# A helical minibinder against an asparagus phosphotransfer protein

The target, a histidine-containing phosphotransfer protein from Asparagus officinalis: MASMNPKERRDAFADSMIAEGLLDQQFNQLLMLEEDGGGFLVEVIKLFCDDSERMISELSSLIDQPVVDFQKVGSFVHQLKGSSSSIGAHNIMVACMHFRQFCEQNDKQGCFRALNAVKNEYYRLQAKFNILVQLSREC

The starting 65-residue minibinder: MDEEERRRREELRRERREAQEAFILLLRLQSKLAEDDGDNDEAFEEWDEAQEMLLEQIRELVKAQ

Computed backbone of the complex, before any changes:
């Protein structure tokens, strides 16, 4: 029985992520920009994950303060929303939109809940990205 | 394949690489903004504009392939 080649397996997995709603059509544009044997997609995913983890850590530190600097929180949320939009991380981008609303209301408990939602969506995406990176390296 | 078609393919490949490099730079700039704790509205606006332009250019480039 014929099996898919590495590129077809990678593309099918990315398509499943899009169908599941973890990624939107922006990610498909990046996938189509990738060259055979290139490292573009892997580098993009690595940068996004490293950046997201750093921003989540900074947000956690800010929200844990007795008095929350909502302007700084809003700045990090804006940046995470921007990078999520760039890569097509739809669920994280939506979570950031809700997070921003709590920031605008100076609602510490709302921000805490919104951060947990961002973390949950990020961990779901990260797990899938680890698989996609492995498949991309087999190309 | 004639020389004109070869030149067109080479140009598209160059544009593809340039778009890849620009996207990586865009992400690296985002990371630097977060690290610097620099809440600069002007920097945010410039980044947002750069993102919008680049994503449109990528969409057009993908269509041309």
């Amino acid at each position: 029985m014929a099996s898919m080649n590495p590129k077809e397996r990678r593309d099918a997995f990315a398509d499943s992520m899009i169908a599941e709603g973890l990624l939107d059509q922006q990610f498909n544009q990046l996938l189509m920009l990738e060259e055979d044997g290139g490292g573009f997609l892997v580098e993009v995913i690595k940068l996004f994950c490293d950046d997201s983890e750093r921003m989540i850590s900074e947000l956690s530190s800010l929200i844990d303060q007795p008095v929350v600097d909502f302007q700084k929180v809003g700045s990090f949320v804006h940046q995470l929303k921007g990078s999520s939009s760039s890569i097509g991380a739809h669920n994280i981008m939506v979570a950031c939109m809700h997070f921003r609303q709590f920031c605008e209301q100076n609602d510490k408990q709302g921000c805490f809940r919104a951060l947990n939602a961002v973390k949950n969506e990020y961990y779901r995406l990260q797990a899938k990205f680890n698989i996609l990176v492995q498949l991309s390296r087999e190309c | 394949m004639d020389e004109e078609e070869r030149r067109r393919r080479e140009e598209l490949r160059r544009e593809r690489r340039e778009a890849q490099e620009a996207f990586i730079l865009l992400l690296r700039l985002q990371s630097k903004l977060a690290e610097d704790d620099g809440d600069n509205d002007e920097a945010f606006e410039e980044w947002d504009e750069a993102q919008e332009m680049l994503l449109e250019q990528i969409r057009e480039l993908v269509k041309a392939q």

The site was mostly helical, with a hydrophobic patch formed by the target's Leu30, Leu33, Phe40, Val44 and Leu47. The binder's first helix laid Phe23, Ile24 and Leu27 against it and reached the target's charged Glu35, Glu43 and Arg54. After a short loop, the second helix ran past the target's His78, Gly82 and Ser86 toward Met32.

Every structure and binding effect described here is a computational prediction, not a measurement. Each variant was made from the current lead, initially the starting design, and compared with it.

## The polar rim

The swaps R16K and R59Q were predicted to be neutral. The binder's Arg16 had packed against the target's Leu33 and Glu35 and hydrogen-bonded to the Leu33 backbone. Lysine kept the packing, bonded to the target's Met32 backbone instead and formed a salt bridge with Glu35, so one long cation apparently substituted for another. Position 59 only grazed the target's Gln29 either way.

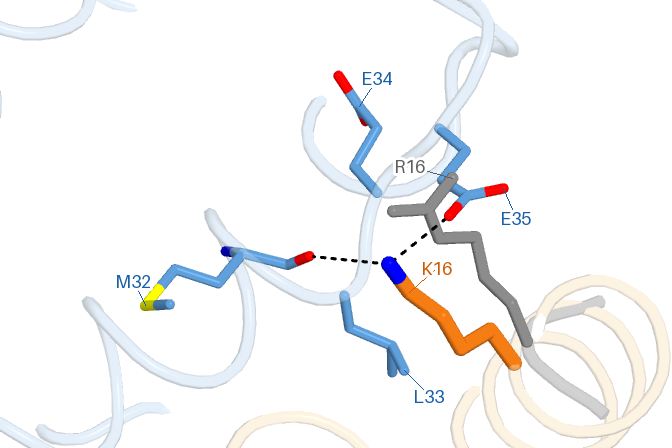
R16K beside target Met32, Leu33 and Glu35, with the old side chain gray, the new one orange and target residues blue. Throughout, dashed lines are the polar contacts of just the one model drawn; the text goes by what most predictions agree on, which may be fewer bonds.

L26V with D37N also had a neutral predicted effect. The binder's Leu26 had only brushed the target's Ser86, and valine made no steady contact. Removing the charge from the binder's Asp37 broke its salt bridge with the target's Lys72, which suggested that this pairing contributed little.

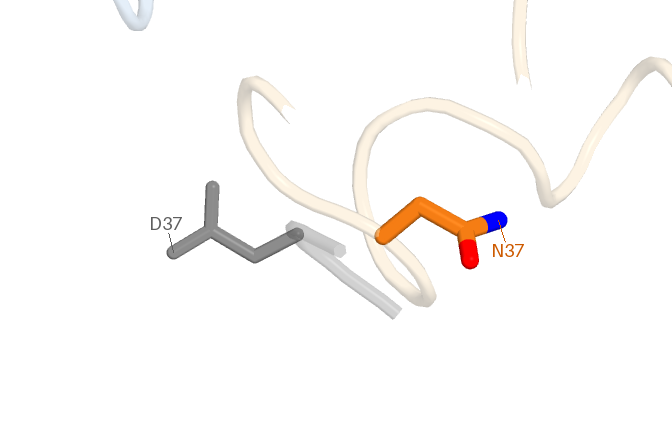
D37N, with the old binder laid onto the new pose and no target residue near enough to draw.

For R28K and L33M, the prediction was again neutral. Lysine retained Arg28's packing on the target's Leu47 but lost the salt bridge to Glu43. The binder's own Leu33 had scarcely reached the target's Gln79, so methionine had little to give up.

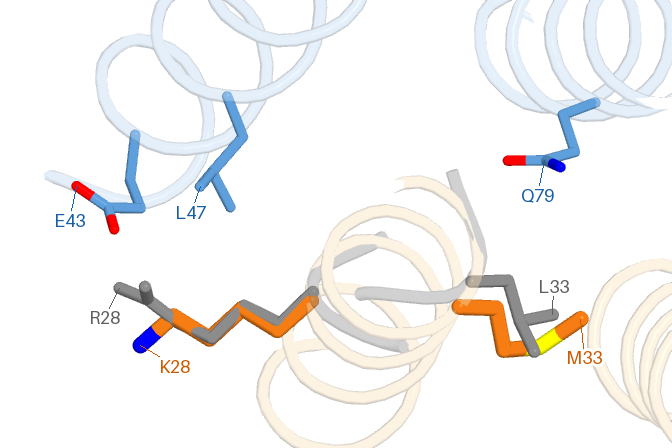
R28K and L33M near target Glu43, Leu47 and Gln79.

## The hydrophobic patch and its borders

I24R with L55A was predicted to be deleterious. The binder's Ile24 had lain against the target's Phe40, Glu43, Val44 and Leu47. Arginine gained a salt bridge to Glu43 but let go of Val44 and Leu47, plausibly a poor trade on a greasy surface. Alanine also lost Leu55's contact with the target's Gln26, so either swap could have been responsible.

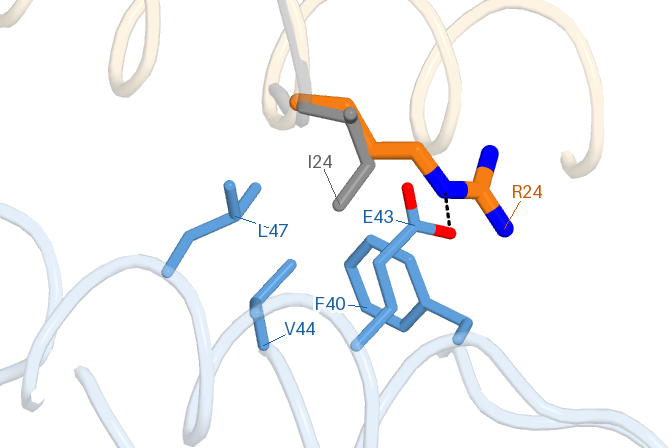
I24R against target Phe40, Glu43, Val44 and Leu47.

A variant carrying R13H and Q51W came out neutral in the predictions. Position 13 stayed at the fringe of the target's Glu35. The binder's Gln51 had hydrogen-bonded to the target's Ser86 and the Gly82 backbone, whereas tryptophan simply rested on Ser86. Those bonds therefore seemed replaceable.

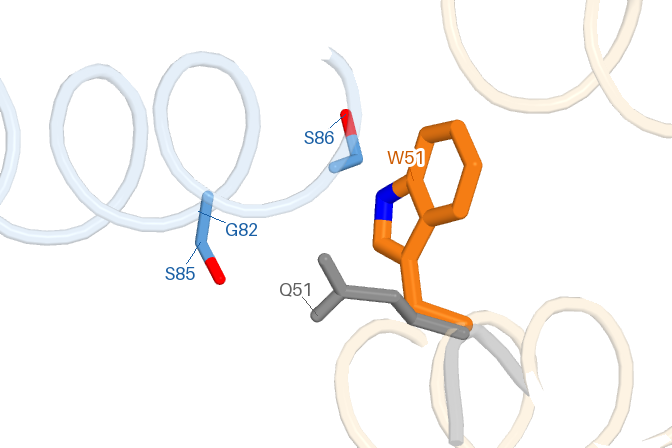
Q51W beside target Gly82, Ser85 and Ser86.

R16L and F44Y together were predicted to be neutral. Leucine could not make Arg16's side-chain hydrogen bond and hardly reached the target's Leu33. The binder's Phe44 had packed on the target's Ser75, His78 and Gln79, while tyrosine only skimmed Ser75 and His78. Neither original contact looked essential, although a new bond from the binder's Gln65 to the target's Met32 backbone may have compensated.

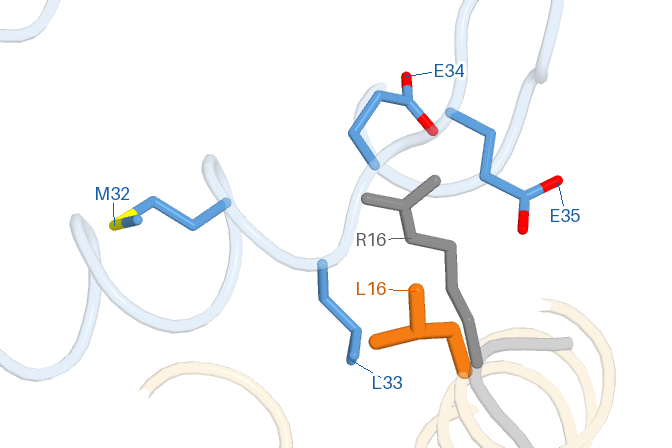
R16L near target Met32, Leu33 and Glu35.

The prediction for R16S with Q20H was deleterious. Serine still touched the target's Leu33 but lost the backbone bond and the contact with Glu35. Histidine preserved Gln20's interactions with the target's Leu33 and Phe40. Nearby, the binder's Ala19 slipped off Leu33 and its Ile24 off Phe40. Since leucine had shed Arg16's bond harmlessly, disturbed packing was a likelier explanation, though it could not be assigned to either swap.

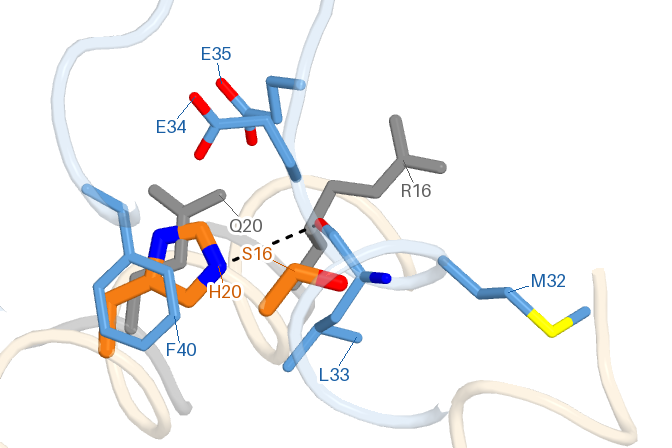
Q20H and R16S beside target Leu33, Glu35 and Phe40.

W47T combined with V62E was predicted to be deleterious. The binder's Trp47 had covered the target's Gly82, where the absence of a side chain leaves room for a broad ring, and threonine made no steady contact. Glutamate largely lost Val62's packing on the target's Met32. Both swaps replaced nonpolar contact with a polar group, and either may have mattered.

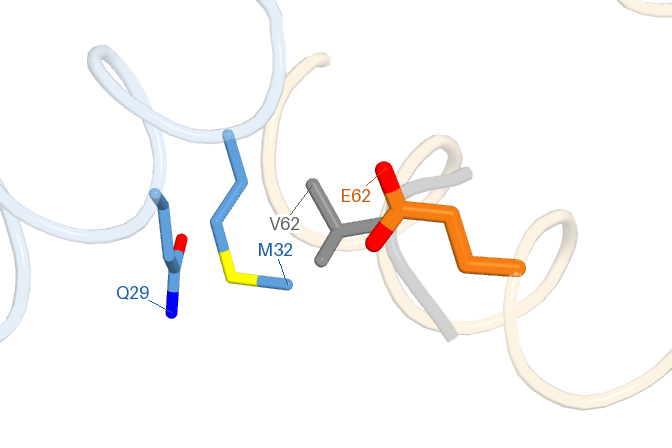
V62E near target Gln29 and Met32.

## Around the target's Arg54 and Leu33

Neutral was the predicted outcome for E35A and L61I. Alanine removed the salt bridge and packing between the binder's Glu35 and the target's Arg54. Isoleucine, like Leu61, sat just within reach of the target's Leu33.

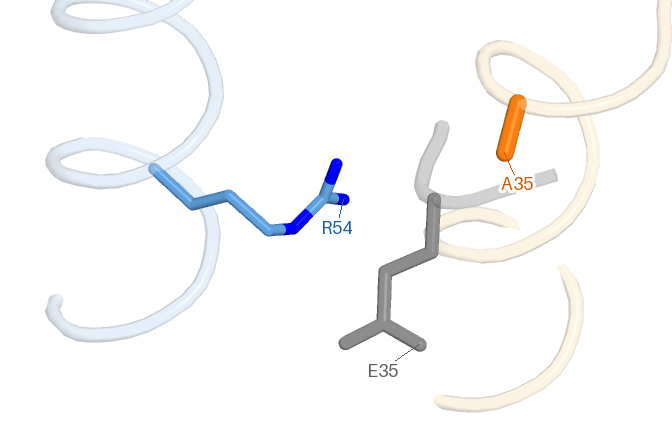
E35A opposite target Arg54.

R17K with E35K was likewise predicted to be neutral. The binder's Arg17 had paired with the target's Glu35, and the binder's Glu35 with the target's Arg54, but neither lysine found a steady partner. Tolerance of even a charge reversal suggested that these bridges were worth little, as is common where water competes for charged groups.

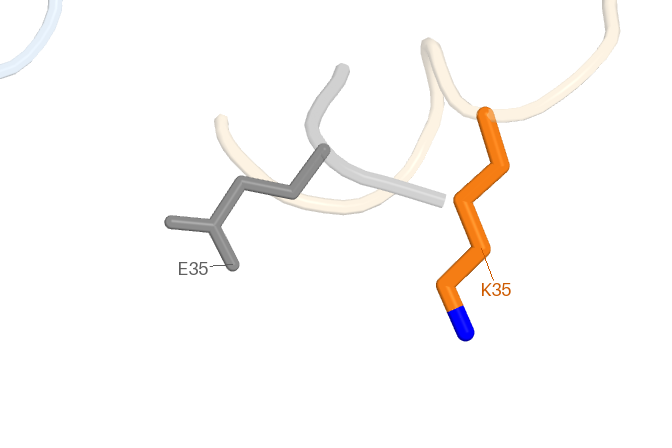
E35K, with the old binder laid onto the new pose and no target residue close enough to show.

The A19S and D37T variant was neutral by prediction. Serine, nearly as small as alanine, kept the packing on the target's Leu33. Threonine gave up the bridge to the target's Lys72 and only brushed Ser75, further evidence that position 37 needed no charge.

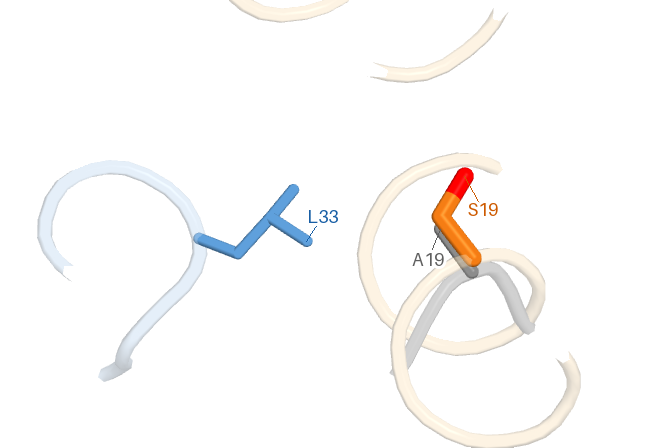
A19S against target Leu33.

R16K paired with I58P was predicted to be strongly deleterious. Lysine again bonded to the target's Met32 backbone, and proline still touched the target's Leu33 as Ile58 had. However, the binder's Ile24 lost the target's Val44 and Leu47. Because R16K had been tolerated earlier, proline was the likely cause: lacking a backbone amide hydrogen, it could have distorted the second helix and shifted the whole binder.

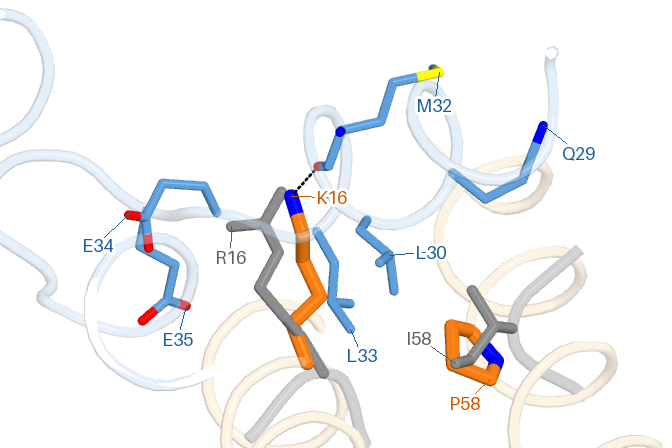
R16K and I58P near target Met32, Leu33 and Glu35.

Together, A34G and D48N had a neutral predicted effect. The binder's Ala34 had packed on the target's Phe76 and bonded through its backbone to Gln79, whereas glycine's backbone bonded to the target's Arg54. Asparagine dropped Asp48's hydrogen bond to the target's His78. This region seemed able to rearrange at little cost.

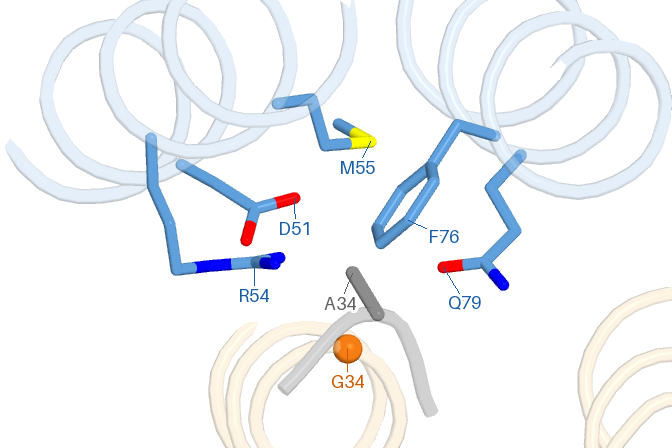
A34G among target Arg54, Phe76 and Gln79.

E35N with D39H was predicted to be neutral too. Asparagine replaced the salt bridge to the target's Arg54 with a hydrogen bond, in keeping with the permissiveness of position 35. Neither aspartate nor histidine at binder position 39 engaged the target steadily.

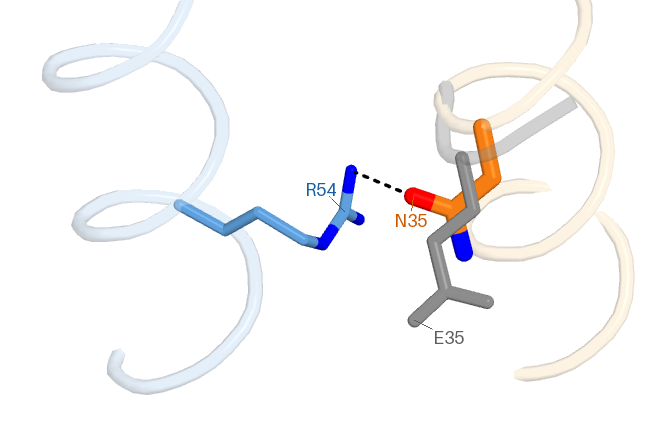
E35N beside target Arg54.

## The helix faces and the connecting loop

The predicted effect of F23W with I24N was severely deleterious. The binder's Phe23 had nestled among the target's Leu30, Phe40, Val44 and Ser86, with Ile24 alongside. This variant had no reliable modelled pose, so its contacts could not be read. Tryptophan may have been too bulky, asparagine too polar for the patch, or both.

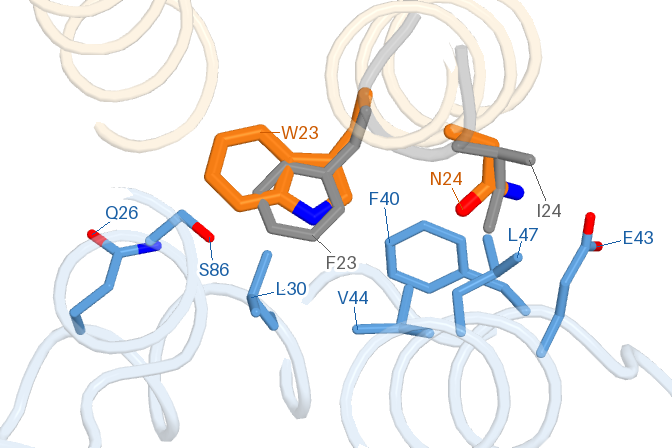
F23W and I24N with target Leu30, Phe40, Val44, Leu47 and Ser86.

I24L and L55M were predicted to be neutral. Leucine kept the target's Phe40, Glu43 and Val44, losing only Leu47, and methionine preserved the contact with the target's Gln26. Set beside the arginine and asparagine variants, this suggested that hydrophobic character mattered more than exact shape at position 24.

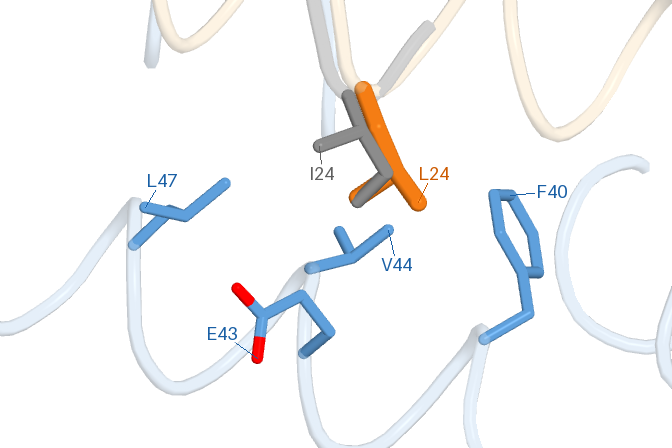
I24L against target Phe40, Glu43, Val44 and Leu47.

For R16H with R59L, the computed effect was neutral. Histidine packed on the target's Leu33 and hydrogen-bonded to its Glu35, in place of arginine's backbone bond. Leucine settled against the target's Gln29 more closely than Arg59 had, without evident reward. The starting design remained the current lead.

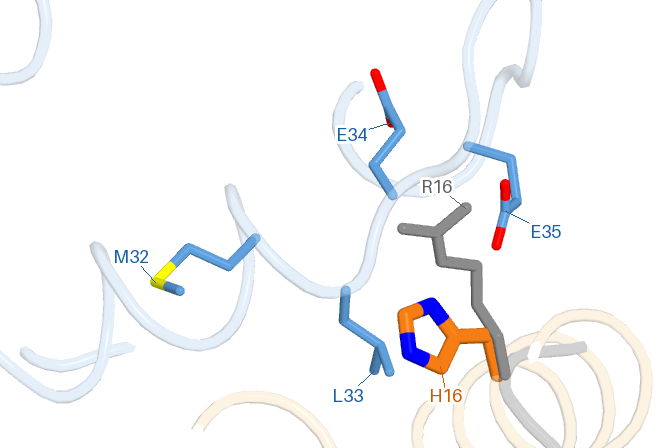
R16H beside target Leu33 and Glu35.

Q51A with L61F was predicted to be beneficial, and this variant became the current lead. Alanine gave up the hydrogen bonds to the target's Gly82 and Ser86, while the binder's Leu55 gained contact with Ser86. Phenylalanine packed on the target's Leu33, which Leu61 and the earlier isoleucine had only grazed. The ring's longer reach may have helped, as may the room left by alanine, but neither swap was tested alone.

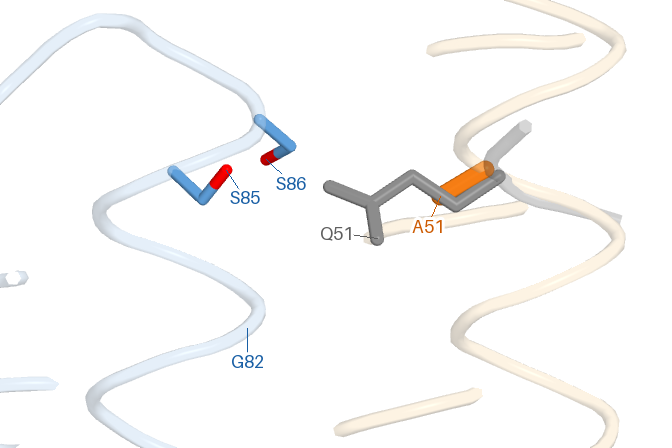
Q51A near target Gly82, Ser85 and Ser86.

D36A and G38P, added to that lead, were predicted to be beneficial and were carried forward. Position 36 made no steady target contact before or after. The binder's Gly38 had made none either, but proline packed on the target's Phe76 and its backbone bonded to Gln79. The binder's Asp39 also gained a salt bridge with the target's Lys72. Proline may have stiffened the loop in a useful shape, and alanine may have steadied the preceding helix; their shares could not be separated.

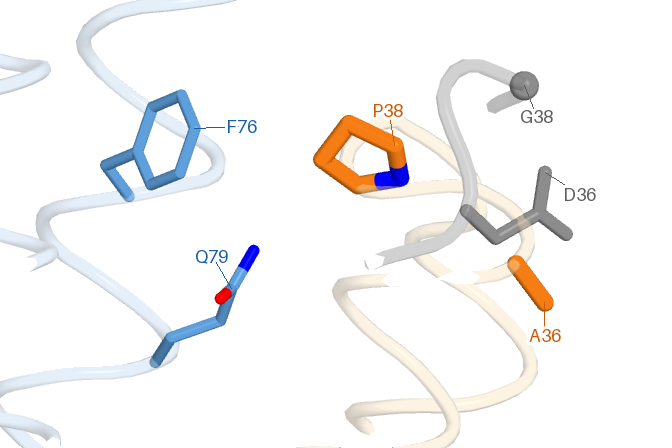
G38P and D36A near target Phe76 and Gln79, with the old binder laid onto the new pose.

## What this target wants

The best design carried D36A, G38P, Q51A and L61F. It was predicted to bind better than the start, with a confidently modelled interface.

Its sequence: MDEEERRRREELRRERREAQEAFILLLRLQSKLAEADPDNDEAFEEWDEAAEMLLEQIREFVKAQ

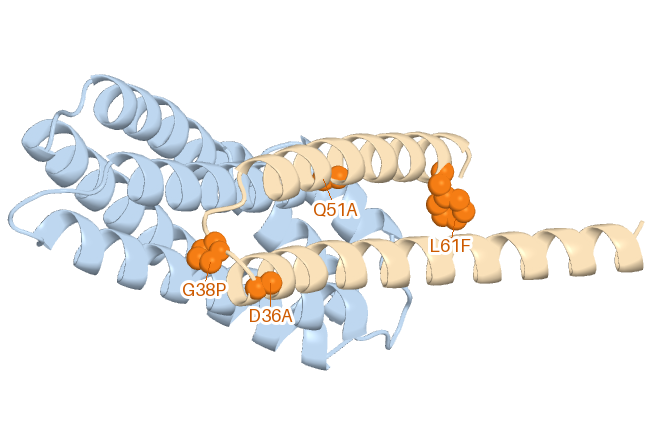
The whole final complex, with the target pale blue, the binder pale orange and side chains that differ from the start as orange spheres.

The predictions favored a hydrophobic center, with the binder's Phe23, isoleucine or leucine at 24, and the unvaried Leu27 covering the patch around the target's Phe40, Val44 and Leu47. They also favored surrounding the target's Leu33 with a small residue at binder position 19, Gln20, Ile58 and Phe61. Keeping the binder's Trp47 over the target's Gly82 and its Val62 on Met32 looked prudent, as did alanines at 36 and 51 and a loop proline against the target's Phe76. All of this evidence came from paired swaps.

The rim was more forgiving: salt bridges from binder positions 17, 28, 35 and 37 appeared individually dispensable, and position 16 accepted lysine, leucine or histidine. The predictions argued against proline within the second helix, polar or charged residues at 24, and combinations that enlarged Phe23 or stripped nonpolar contact from positions 47, 55 and 62.